# Mutating a minibinder against a RelE/ParE family toxin

The target was a type II toxin-antitoxin system RelE/ParE family toxin from Bacteroidota.

Target sequence: MDYIIEFADKAQFELFDGWSWYEMQQTGLGNRFEDEVYKKIEQVRKNPLFYMVVGKHRQANTEVFPYVIVFRIEKKRNVIWIASIFHTSRHPKRKNR

Starting binder: MTNKEKLEGRLALLKSAVRNYERGESSGEEVVRIIKFLASRVEDPEKRDRMIANASRDPREVVEIFEEVVEAAQ

The predicted pose of the binder on its target:
């Protein structure tokens, strides 16, 4: 059964903020960032258990951009909850393992 | 990744924003911002204008309009 993707408010704004920042650097770069995020989310949706558990969530890295997608599986609702989409260098308290 | 798959990602974002607004978990200002972000990416000017016109008035209608965008894509 295919999971439904839902975004927390924080993740929604982080995606928009990331898009805006990259688009200011170069026209079209924000779109590429957004596409990479959706690509990773689709990979997560298809195989969510592949990704490492970190605390109460799981983490997946985008391939080109230095972002982490933090998510959890809400199996009862058939949902993958995207909790955060953060830049790795902007969150120094992120655990390294 | 196909154009339709990218649009499905945007639809999921839109649905999440509207759901949170309908539940009182986010403000009208927040949902309008996401809608305008997504509407700017819609190629069909009629659908884009309809999304913007309904952004604050009827966010659920915006979801329906964007579903048409996704269905038309291939």
């Amino acid at each position: 059964m295919d999971y439904i993707i839902e975004f927390a408010d924080k993740a929604q704004f982080e995606l928009f903020d990331g898009w805006s920042w990259y688009e200011m650097q170069q026209t079209g770069l924000g779109n590429r960032f957004e596409d990479e995020v959706y690509k990773k989310i689709e990979q997560v949706r298809k195989n969510p258990l592949f990704y490492m558990v970190v605390g109460k969530h799981r983490q997946a890295n985008t391939e080109v951009f230095p972002y982490v997608i933090v998510f959890r599986i809400e199996k009862k609702r058939n949902v993958i909850w995207i909790a955060s989409i953060f830049h790795t260098s902007r969150h120094p308290k992120r655990k390294n393992r | 990744m196909t154009n339709k798959e990218k649009l499905e990602g945007r639809l999921a974002l839109l649905k999440s924003a509207v759901r949170n607004y309908e539940r009182g978990e986010s403000s009208g200002e927040e949902v309008v911002r996401i809608i305008k972000f997504l509407a700017s990416r819609v190629e069909d000017p009629e659908k884009r204008d309809r999304m913007i016109a309904n952004a604050s008035r009827d966010p659920r209608e915006v979801v329906e309009i964007f579903e048409e965008v996704v269905e038309a894509a291939q």

All structures and binding effects here were computed rather than measured, and they could be mistaken.

## 1. E30V

E30, in the binder's second helix, lay against target F13, close to the like charge of target D9. The call for E30V was that predicted binding went down. Valine still touched F13, while binder N20 traded packing against D9 for a hydrogen bond to the target's F7 backbone. Removing a repulsion might have helped, so the contacts left the decline unexplained.

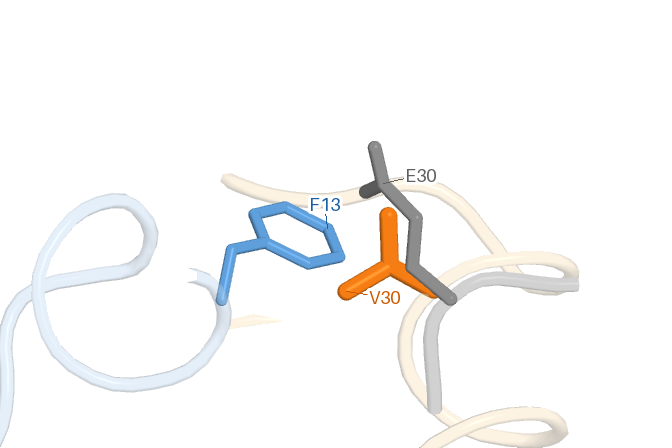
E30V beside target F13, with the old side chain gray, the new one orange and target residues blue. Here and below, any dashes link polar atoms that lie close in one sampled model; the text goes by what most predictions agree on, which may be fewer bonds.

## 2. R10I

R10, in the binder's first helix, formed a salt bridge with target E34 and leaned on Y38. R10I was predicted to fall far short of the running best, and no reliable binding arrangement emerged. Isoleucine cannot hydrogen-bond through its side chain, so it may have left E34 without a polar partner.

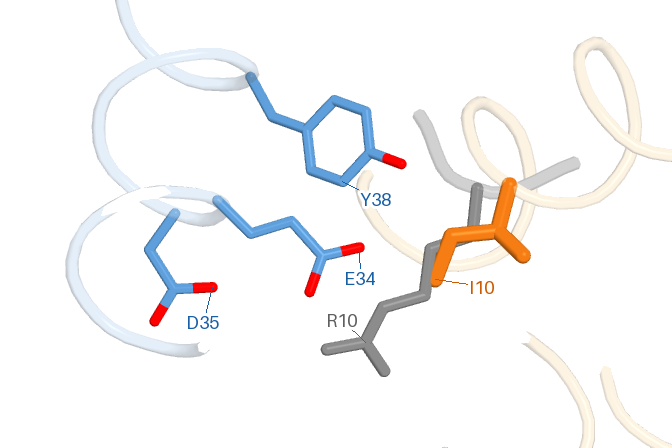
R10I with target E34, D35 and Y38.

## 3. E25K

Binder loop residue E25 only grazed target D9. The model suggested that E25K left affinity much lower than before, and it could not place the binder with confidence. Lysine near an aspartate looks attractive on paper, and such a faint original contact did not account for the loss.

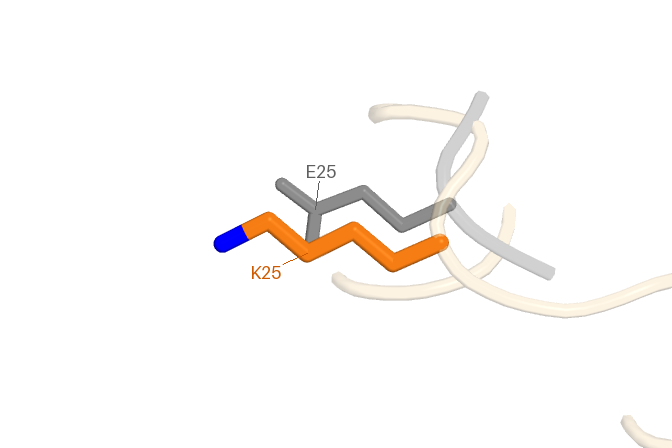
E25K, with no target residue near enough to draw.

## 4. R10Q

Binder R10, which paired with target E34 and contacted Y38, became glutamine. The computed verdict was beneficial, making R10Q the running best. Q10 hydrogen-bonded to E34 and stayed against Y38, and binder F37 gained contact with E34. Taken with the isoleucine result, this suggested that the position needed a polar partner for E34 but no positive charge.

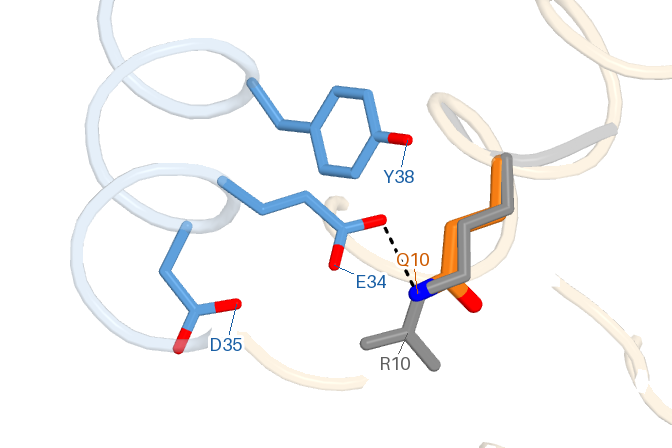
R10Q with target E34, D35 and Y38.

## 5. F37W

F37, in the binder's second helix, rested against target F16, W19 and E34. Changing it to tryptophan brought a large improvement in predicted binding, and F37W was carried forward. W37 kept those neighbors and reached target L15 too, although binder A12 loosened from target I5. The larger ring probably covered this mostly hydrophobic patch more completely.

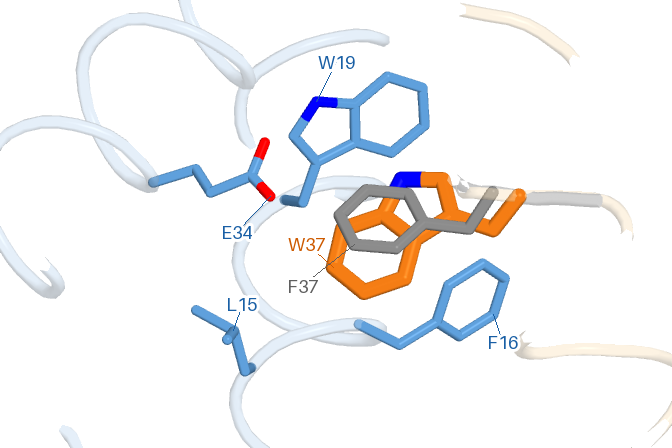
F37W with target L15, F16, W19 and E34.

## 6. G9S

G9, in the binder's first helix, brushed target F7 and Y38. With G9S, modelled affinity was far below the running best. Serine pressed against F7 and the binder shifted: its M1 moved from target D35 and K39 toward F7, I41 and E42, and its K6 lost packing against D35. A polar hydroxyl may have been unwelcome between these aromatic rings.

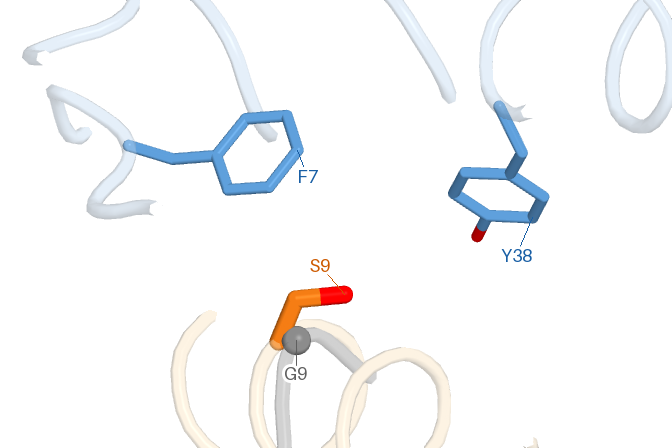
G9S with target F7 and Y38, the old binder overlaid on the new pose.

## 7. K15R+R19Q+G28R

Binder R19, in the first helix, made a salt bridge with target E6, while K15 and G28 had no lasting target contacts. The prediction for this trio was flat, and it was not kept. Q19 scarcely reached E6, neither new arginine engaged the target, and binder I34 picked up target F13. The salt bridge seemed dispensable, unless the other changes compensated.

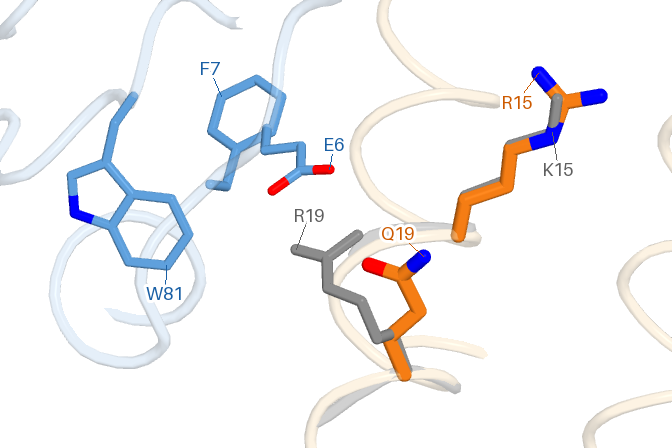
R19Q and K15R with target E6, F7 and W81.

## 8. A17T

A17, in the binder's first helix, was in marginal contact with target Q12. A17T roughly matched the running best in the predictions and was set aside. T17 and binder N20 both gained hydrogen bonds to Q12, and binder S26 gained one to target D9. These may have done little more than replace bonds to water.

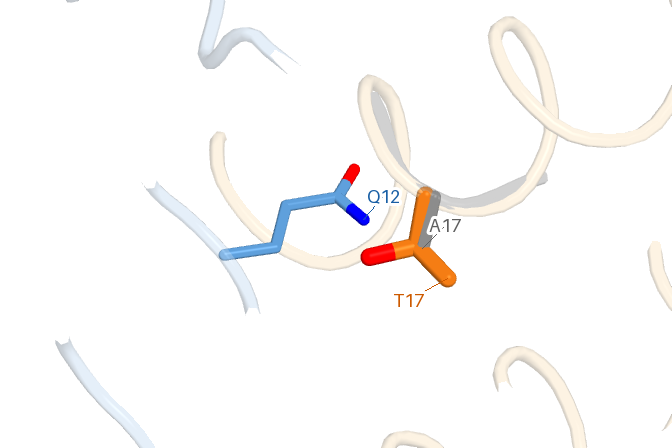
A17T with target Q12.

## 9. K6L+A12E+S16F

Along the binder's first helix, K6 formed a salt bridge with target D35 and touched Y38, A12 skimmed I5 and F7, and S16 hydrogen-bonded to F7's backbone. The model put this variant's affinity far lower than before. The binder docked differently, with L6 on Y38, E12 out of steady contact and binder F16 on target F13. Losing both polar anchors was a plausible cause, but no single mutation could be blamed.

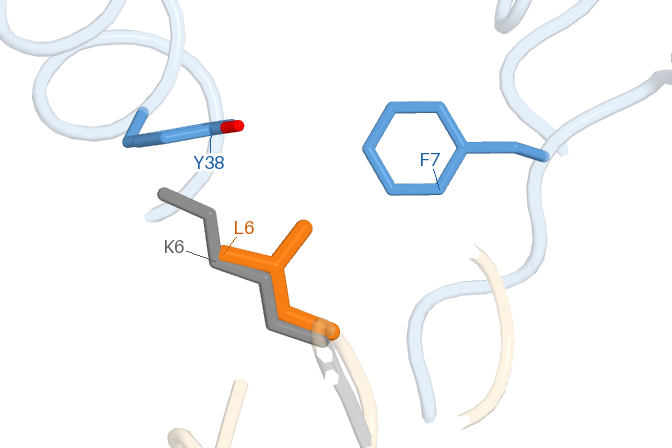
K6L with target F7 and Y38, the old binder overlaid on the new pose.

## 10. E25Y

Binder E25, at the fringe of target D9, became tyrosine. The predicted effect was detrimental. Y25 stayed just as peripheral, and binder L13 gained a backbone hydrogen bond to target Q12. As with lysine, the contacts offered no explanation.

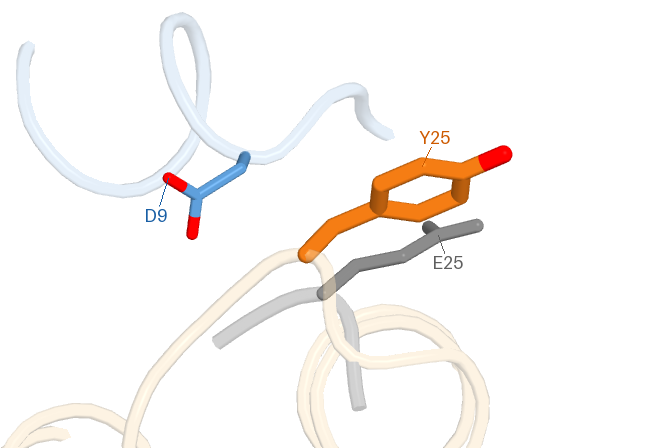
E25Y with target D9.

## 11. G9A+E30G+V69I

Binder G9 lightly touched target F7 and Y38, E30 lay against F13, and V69, in the fourth helix, had no steady target partner. Changing all three improved predicted binding and gave a new running best.

A9 settled against Y38, G30 kept only a faint contact with F13, and I69 remained outside the interface. Binder I34 gained F13, while M1 let go of target D35 and K39. Alanine's helix-favoring methyl may have suited the aromatic surroundings better than serine's hydroxyl, though the credit could not be divided among the mutations.

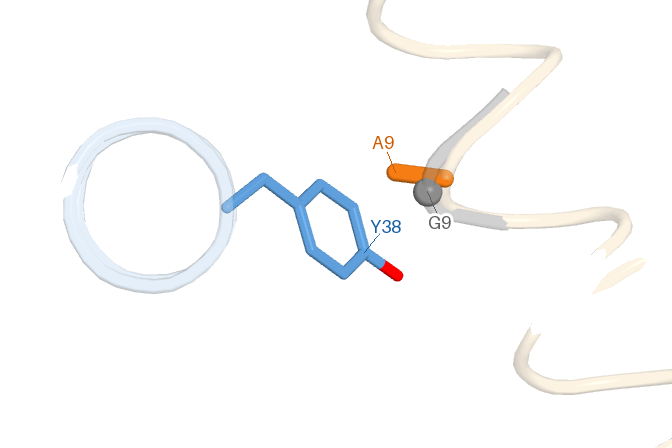
G9A with target Y38.

## 12. R19Q+I52Y+V63I

Binder R19 paired with target E6, while I52 and V63, in the third and fourth helices, lacked regular target contacts. Expected affinity for this variant was similar to the running best, which stayed in place. Q19 hydrogen-bonded to E6, perhaps standing in for the salt bridge, and Y52 and I63 did not engage the target. Binder N20 lost its hydrogen bond to target D9.

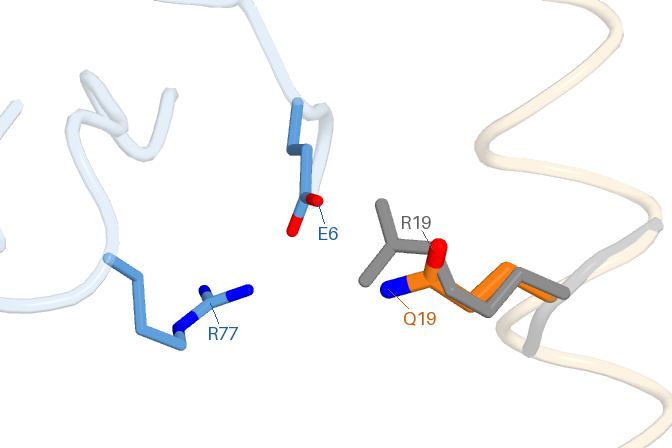
R19Q with target E6 and R77.

## 13. R33L+I34N+R41Q

In the binder's second helix, R33 lay across target F13 and F16, I34 contacted Q12 and F13, and R41 made a hydrogen bond to N31 and a salt bridge with E34. The model's call for this set was weaker binding. L33 preserved the aromatic contacts, but N34 and Q41 hardly reached their partners. Lost hydrophobic packing, the lost salt bridge or both could have been responsible.

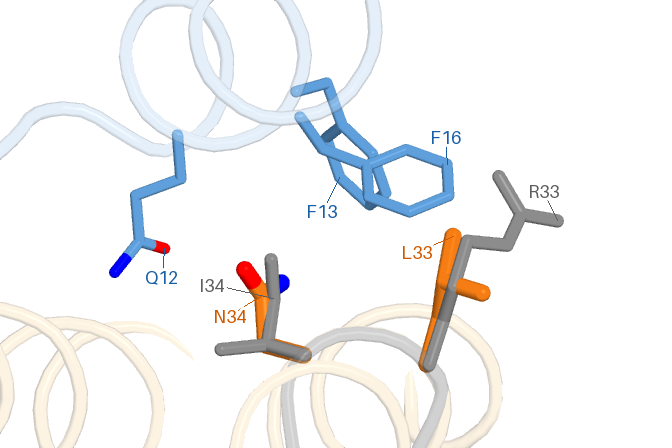
R33L and I34N with target Q12, F13 and F16.

## 14. K15R+R19Q+E64R

Of these binder residues, only R19 had a consistent target partner, E6. The variant was predicted to stand about level with the running best and was not adopted. Q19 barely met E6, R15 and R64 made no lasting contacts, and binder M1 regained target K39. Again, the salt bridge to E6 appeared to matter little.

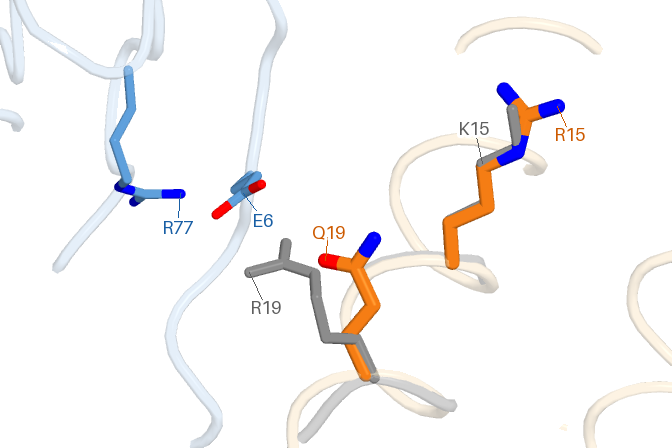
R19Q and K15R with target E6 and R77.

## 15. L13V

L13, in the binder's first helix, nestled against target F7, Q12 and L15. The model suggested that L13V left affinity about where it was, so leucine stayed. Valine retained only F7, and binder W37 lost target E34 while M1 gained K39. Contact with F7 may have been the part of leucine's job that mattered most.

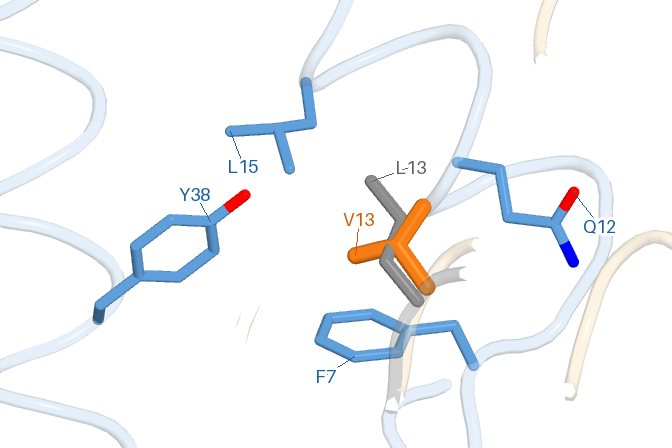
L13V with target F7, Q12, L15 and Y38.

## 16. K15R+V31M+A72E

Binder K15, V31 and A72, in the first, second and fourth helices, had no persistent target contacts. This combination was computed to be inconsequential and was dropped. The replacements also stayed clear of the target, which probably explained the result, although binder N20 lost its hydrogen bond to target D9.

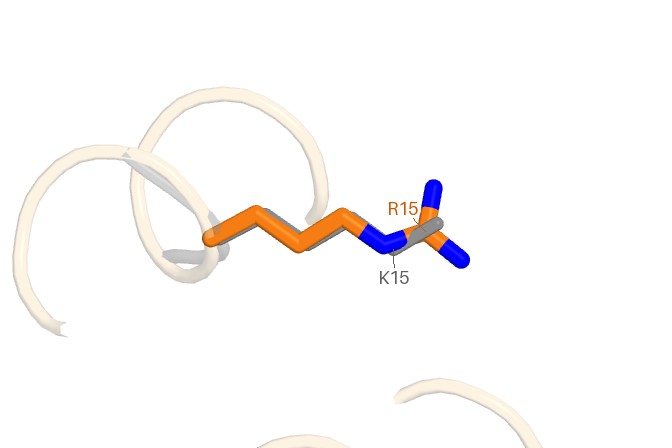
K15R, with no target residue near enough to draw.

## 17. A17T

Binder A17, still just skirting target Q12, was changed to threonine in the updated running best. Predicted binding was essentially unchanged, and alanine was retained. T17, N20 and the backbone of L13 gained hydrogen bonds to target Q12, while N20 lost its bond to D9. Extra polar contacts here again seemed to offer little net benefit.

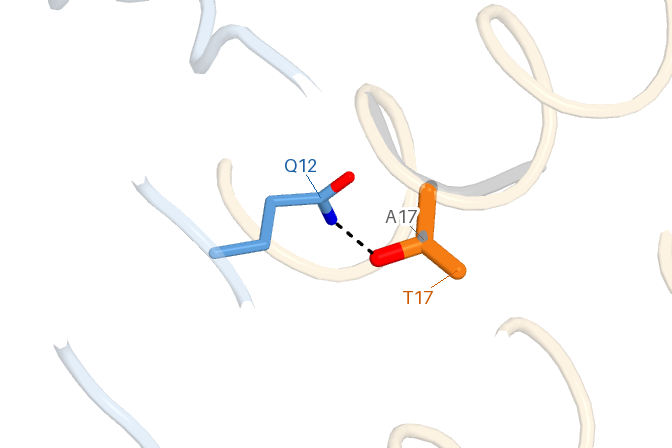
A17T with target Q12.

## The final design and what this target wants

The best design overall came from variant 11 and carried G9A+R10Q+E30G+F37W+V69I. It was predicted to bind far better than the start, with a confidently modelled interface.

Final binder: MTNKEKLEAQLALLKSAVRNYERGESSGEGVVRIIKWLASRVEDPEKRDRMIANASRDPREVVEIFEEIVEAAQ

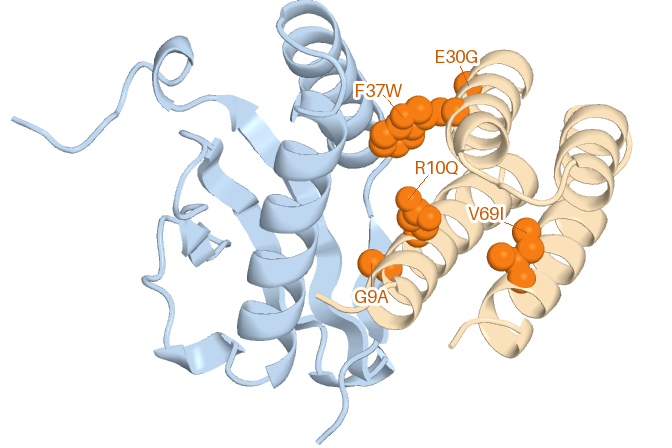
The final complex, with the target pale blue, the binder pale orange and side chains that differ from the start as orange spheres.

The predictions favored a large aromatic at binder position 37, where tryptophan covered target L15, F16 and W19, flanked by R33 and I34 around F13. On the first helix, they favored a polar partner for target E34 at position 10, with glutamine ahead of arginine. A small nonpolar residue at 9 sat well against target Y38, and either leucine or valine at 13 served for F7.

The polar anchors worth preserving were binder K6 with target E34 and D35, S16 with the F7 backbone, and R41 with N31 and E34, although these were only tested in combinations. Position 19 appeared flexible, and extra hydrogen bonds to target Q12 brought no clear gain.

The predictions argued against serine at binder position 9, isoleucine at 10, valine at 30, and lysine or tyrosine in place of E25, even though that glutamate hardly met the target.